The surface this binder covers is built from several β-strands, a short helix and neighboring loops. It belongs to TrbB, a thiol-disulfide isomerase involved in pilin assembly in the type-F conjugative transfer system of Enterobacterales. Every structure and binding outcome here is computed, not measured.

Target sequence: MKCFLLALLLIGGVHASTWDDIAALDALKMQAAREKAKPVVARWFRLSNGRQVNLNHWKLVLFMQSACVYCQHFDPMLRQFSAESGLSVFPYSLDGQGDAAYPHALPVPPAVMAEFFQQGMPIATPTTFLVNVNTMETFPLMQGAVDRPGLVARLDDVFQMALNKGMK

Starting binder, a 69-residue minibinder: MTKEEIEEEFLKMAKVMFKILLKSKLGKNASKEEINKFIDSLDEEEFYKLHEGGSEELIEAFKEWLKEQ

The binder lays its first helix across this surface, with further contacts from its second and third helices. Each variant makes one mutation in the parent sequence, meaning the best design so far.

Binder Met13, in the first helix, packs against target Lys59 and Phe90. How would affinity compare in a version differing only by M13N?

Result: Predicted affinity is higher, and M13N enters the parent sequence. Asn13 keeps both contacts and adds a hydrogen bond to Lys59, while the binder shifts and its Phe10 reaches target Phe90. The amide probably suits the lysine better, though the shift may also contribute.

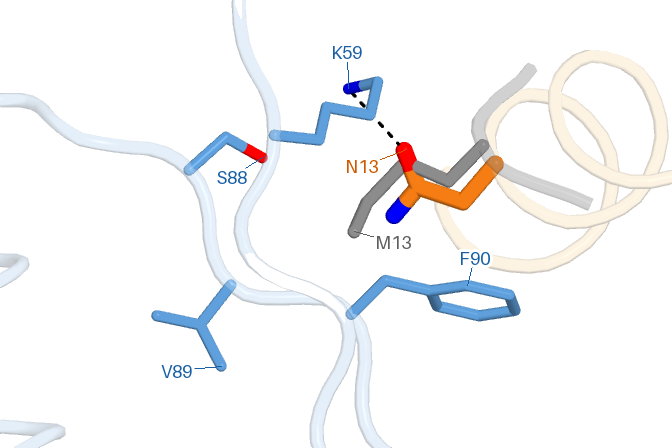
M13N beside target Lys59 and Phe90, with the old side chain in gray, the new one in orange and target residues in blue. Throughout, dashed lines are the polar contacts of just the one model drawn; the discussion ignores those that don't recur across predictions.

Binder Ile20, further along that helix, rests on target Val131, Met136 and Thr138. Does I20W make a better binder?

Result: No, it is predicted to be far poorer, and Ile20 stays. The model cannot place the variant reliably on the target. The indole is probably too bulky for this space.

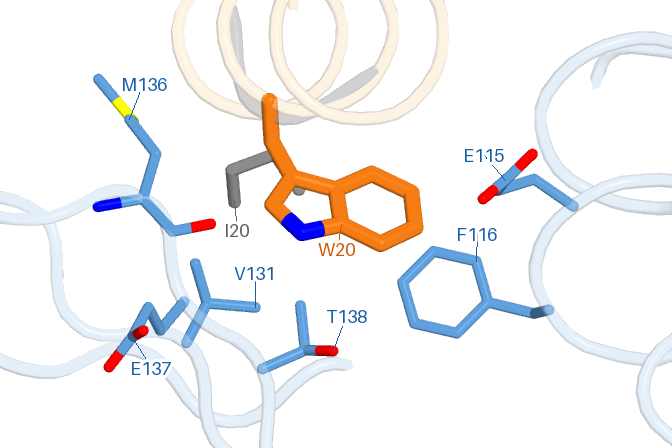
I20W with target Val131, Met136 and Thr138.

Binder Leu21 lies against the target's helix at Ala111, Val112 and Glu115. Were the binder to carry L21H, how would it fare?

Result: Much worse than the parent sequence, by prediction. His21 touches Ala111 and hydrogen-bonds to Glu115, which binder Ile20 now also reaches. However, the Val112 contact disappears, as does the hydrogen bond from binder His51 to target Tyr92. A polar ring seems a poor substitute for leucine's nonpolar fit.

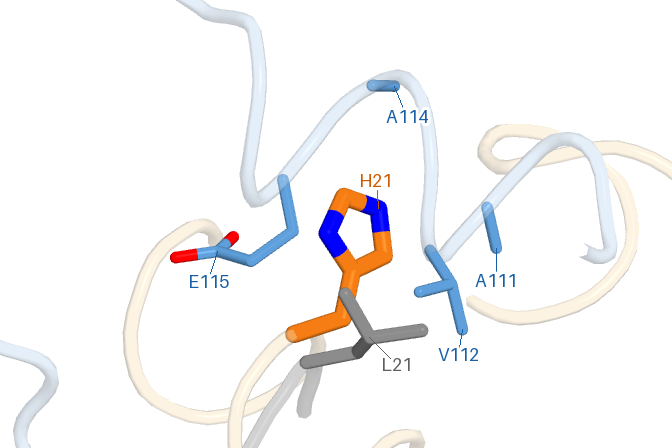
L21H with target Ala111, Val112 and Glu115.

L21K puts a lysine in place of the same leucine on target Ala111, Val112 and Glu115. Which binds more strongly, variant or parent?

Result: The parent sequence, by a wide predicted margin. No dependable binding arrangement emerges for the variant. Despite the nearby glutamate, a charge is probably costly against alanine and valine.

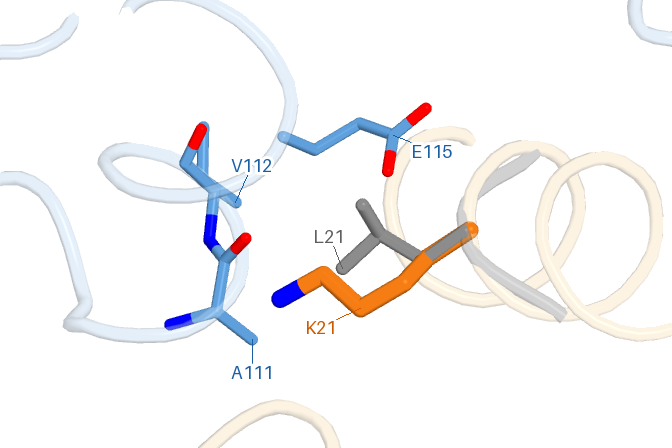
L21K laid onto the parent's pose, with target Ala111, Val112 and Glu115.

Binder Asn36, in the second helix, only grazes target Met136. Is N36I one to keep, cut or shrug at?

Result: Cut, since predicted binding worsens. Ile36 does pack on Met136, but binder Lys32 loses target Thr135. The added contact may disturb how this helix meets the loop.

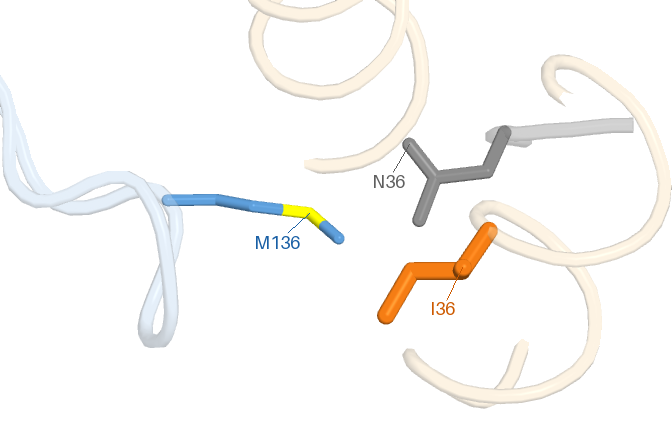
N36I with target Met136.

Imagine shortening binder Ile20, which touches target Val131, Met136 and Thr138, by the mutation I20V. How would affinity compare?

Result: Predicted affinity is roughly unchanged, and the parent retains isoleucine. Val20 holds on to Met136 alone. This site apparently tolerates a little empty space much better than the bulk of tryptophan.

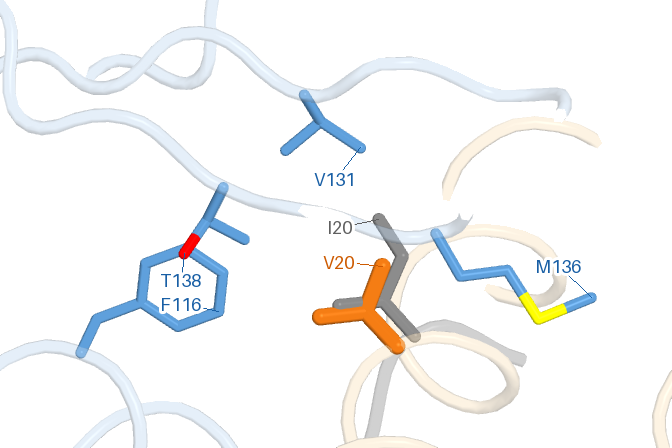
I20V with target Val131, Met136 and Thr138.

Binder Lys23, in the first helix, also leans on target Met136. Is the K23L version a better binder?

Result: No, it is predicted to be much poorer. Leu23 still packs on Met136, while binder Val16 loses target Val133. These small changes do not explain so large a drop.

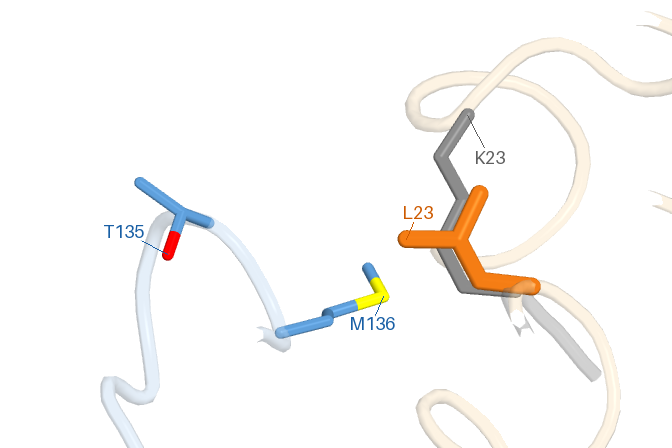
K23L with target Thr135 and Met136.

L21A trims the binder leucine that covers target Ala111, Val112 and Glu115 to a methyl group. How would this variant fare?

Result: Likely worse than the parent sequence. Ala21 reaches only Glu115, and the hydrogen bond between binder His51 and target Tyr92 is lost. Alanine probably leaves the patch underfilled, though it costs less than histidine or lysine.

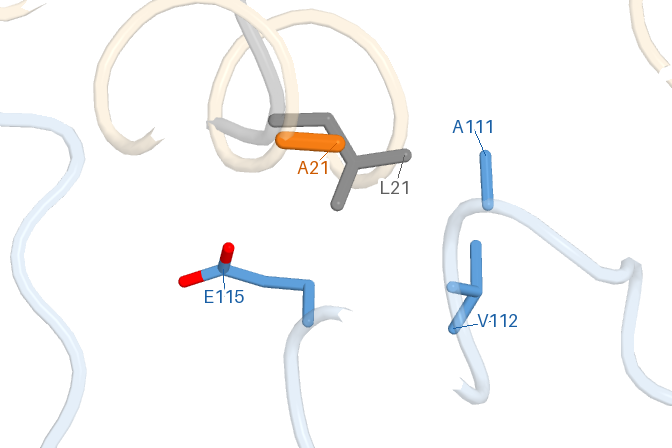
L21A with target Ala111, Val112 and Glu115.

Binder His51, in the third helix, hydrogen-bonds to target Tyr92 and packs on Pro109. Which binds more strongly, H51F or the parent?

Result: The prediction heavily favors the parent sequence, and gives the variant no trustworthy position on the target. Phenylalanine cannot make the hydrogen bond, and its larger ring may also crowd the site.

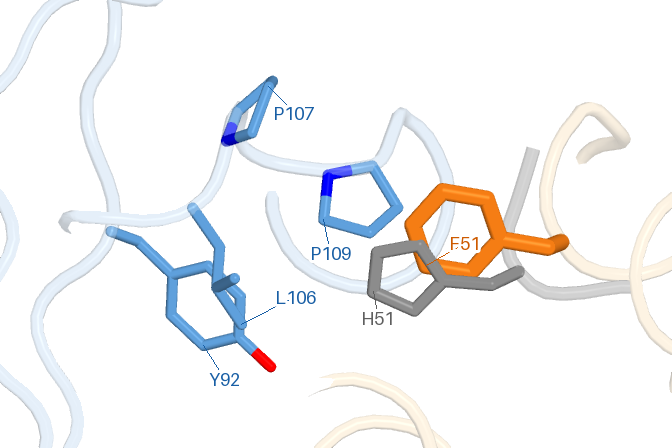
H51F with target Tyr92 and Pro109.

L21F sets an aromatic ring where binder Leu21 meets target Ala111, Val112 and Glu115. Keep, cut or indifferent?

Result: Cut, as modelled binding falls sharply. Phe21 touches only Ala111, and binder Phe10 loses target Leu106. Hydrophobicity alone seems insufficient here. Every replacement tried fares worse, which suggests that leucine's size and branched shape matter too.

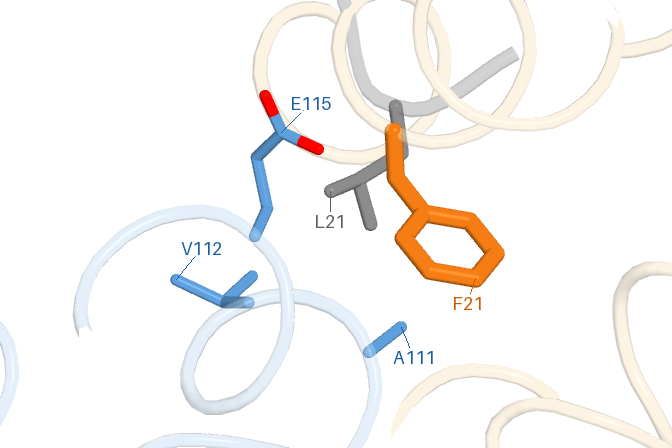
L21F with target Ala111, Val112 and Glu115.

Binder Ile35, in the second helix, packs against target Met136. How would affinity compare with I35Y?

Result: Predicted affinity is lower, so Ile35 remains. Tyr35 hardly reaches Met136, and binder Lys32 stops packing on Thr135 and Met136. Lys32 instead hydrogen-bonds to the backbone of target Asn134, and binder Lys23 forms a salt bridge with target Glu137. These polar gains apparently cannot replace close packing around the methionine.

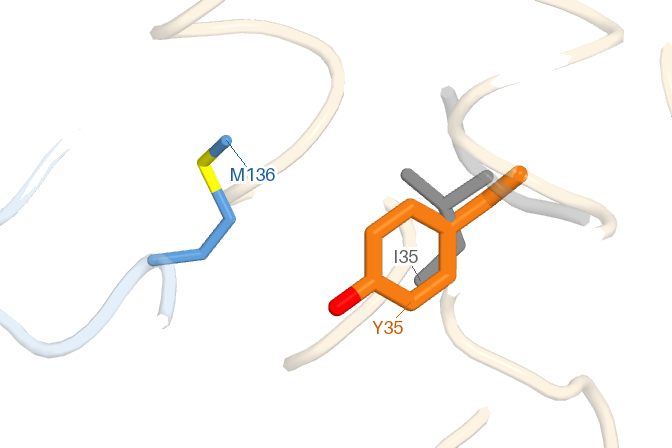
I35Y with target Met136.

Binder Glu52, in the third helix, just brushes target Pro110. Does E52M make a better binder?

Result: No, a far poorer one by prediction. Met52 has no lasting contact with the target. Binder Lys32 gains a hydrogen bond to the target's Asn134 backbone, but binder Phe10, Asn13 and Phe18 lose their packing on target Phe90, Lys59 and Pro109, respectively. The effect looks indirect, perhaps through how the first helix is seated.

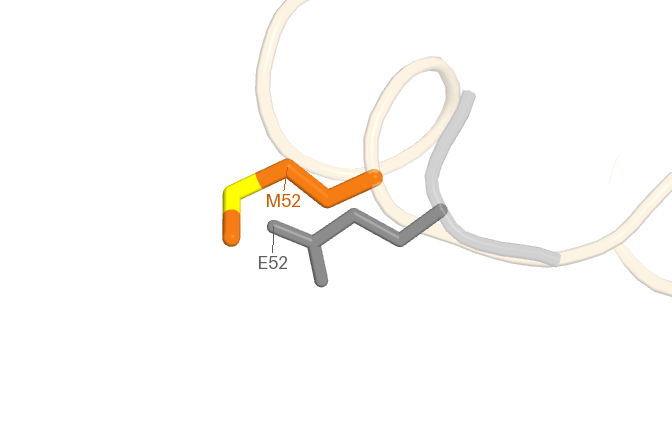
E52M, with no target residue close enough to be drawn.

Binder Met17, in the first helix, reaches target Val61, Phe90, Tyr92 and Phe116. Were the binder to carry M17V, how would it fare?

Result: Likely better, and M17V joins M13N in the parent sequence. Val17 trades Val61 for Val112 and keeps the aromatic contacts, while binder Ala14 now packs on Phe90. A compact side chain may let the helix settle closer to the target.

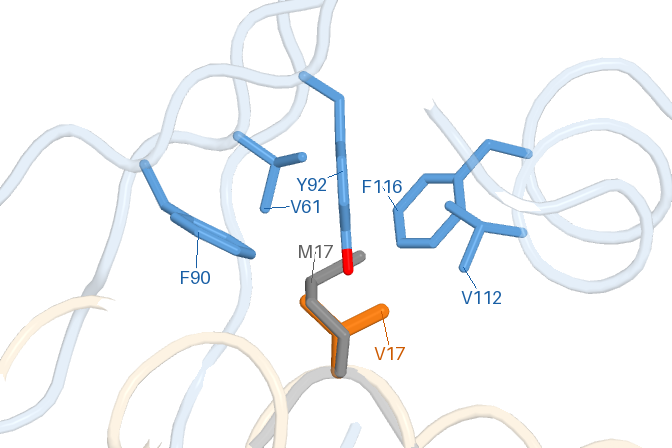
M17V with target Val61, Phe90, Tyr92, Val112 and Phe116.

Binder Ser24 hydrogen-bonds to target Glu115. Which binds more strongly, S24R or the parent?

Result: Neither, as they look equivalent in the prediction, and Ser24 stays. Arg24 packs on Glu115, forms a salt bridge with it and hydrogen-bonds to target Thr138. Binder Lys25 pairs with Glu115 too. The cost of ordering long side chains and displacing their water may cancel these gains.

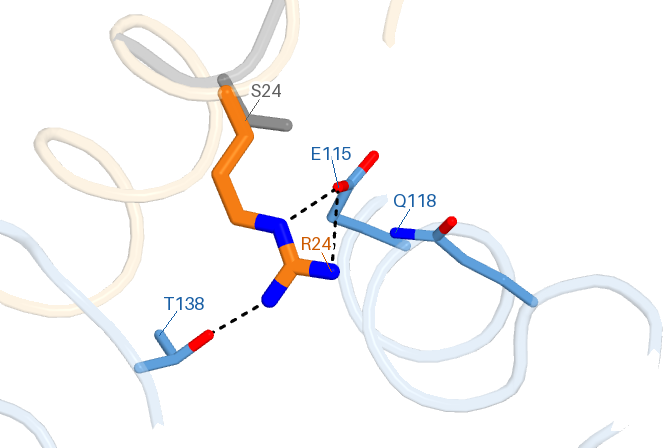
S24R with target Glu115 and Thr138.

Binder Phe10 packs on target Phe90 and Leu106 in the current parent. Keep, cut or indifferent for F10Q?

Result: Keep, because predicted binding improves, and F10Q enters the parent sequence. Gln10 gives up Phe90, retains Leu106 and hydrogen-bonds to the backbone of target His104. Glutamine probably suits this loop because it can both pack and satisfy a polar backbone group.

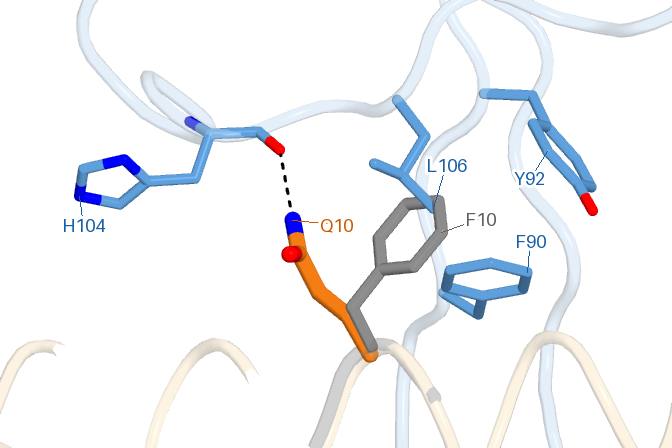
F10Q with target Phe90, His104 and Leu106.

Binder Glu9 makes only glancing contact with target Lys59 and Ser88. How would affinity compare with E9L?

Result: Predicted affinity is about the same, and Glu9 is retained. Leu9 makes no persistent target contact, so this position probably contributes little with either side chain.

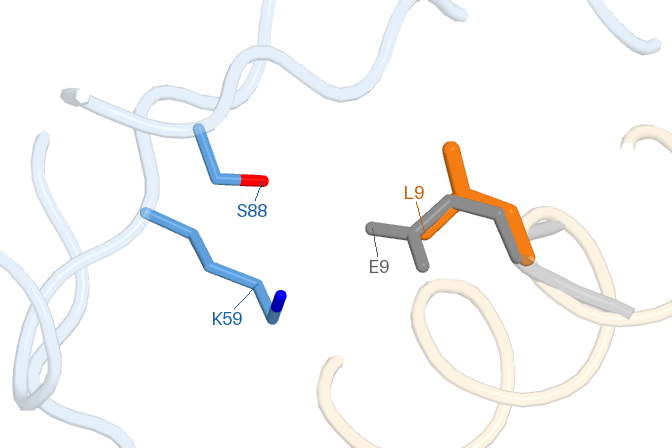
E9L with target Lys59 and Ser88.

The best design overall carries M13N, M17V and F10Q. It is predicted to bind far better than the starting binder, and its interface is modelled with confidence.

Final sequence: MTKEEIEEEQLKNAKVVFKILLKSKLGKNASKEEINKFIDSLDEEEFYKLHEGGSEELIEAFKEWLKEQ

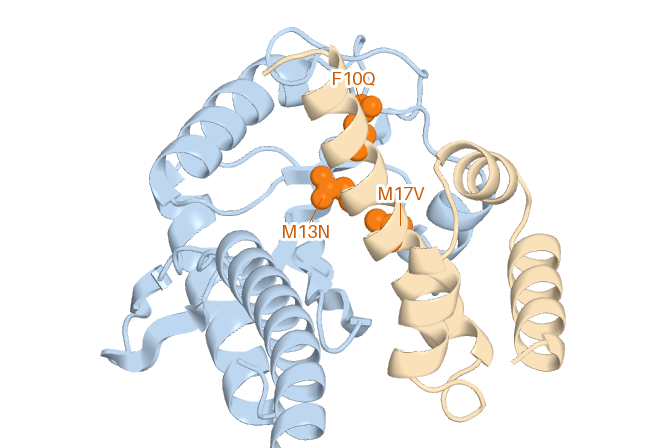
The final complex, with the target in pale blue, the binder in pale orange and the side chains that differ from the start as orange spheres.

Against this target, the predictions favor a closely fitted aliphatic center on the binder's first helix. Val17 suits target Phe90, Tyr92, Val112 and Phe116, with binder Ala14 and Phe18 packing alongside. Position 20 takes isoleucine or valine beside target Met136, and position 21 prefers leucine against the target's helix. Binder Lys23 and Ile35 are best retained around Met136.

Around that center, the predictions favor well-placed hydrogen bonds: binder Gln10 to the target's His104 backbone, Asn13 to Lys59, and His51 to Tyr92. Serine and arginine serve about equally at binder position 24, beside target Glu115.

They disfavor the aromatic replacements tried at binder positions 20, 21, 35 and 51, and lysine or alanine at 21. They also disfavor the hydrophobic replacements of binder Lys23, Asn36 and Glu52, even though the latter two hardly touch the target.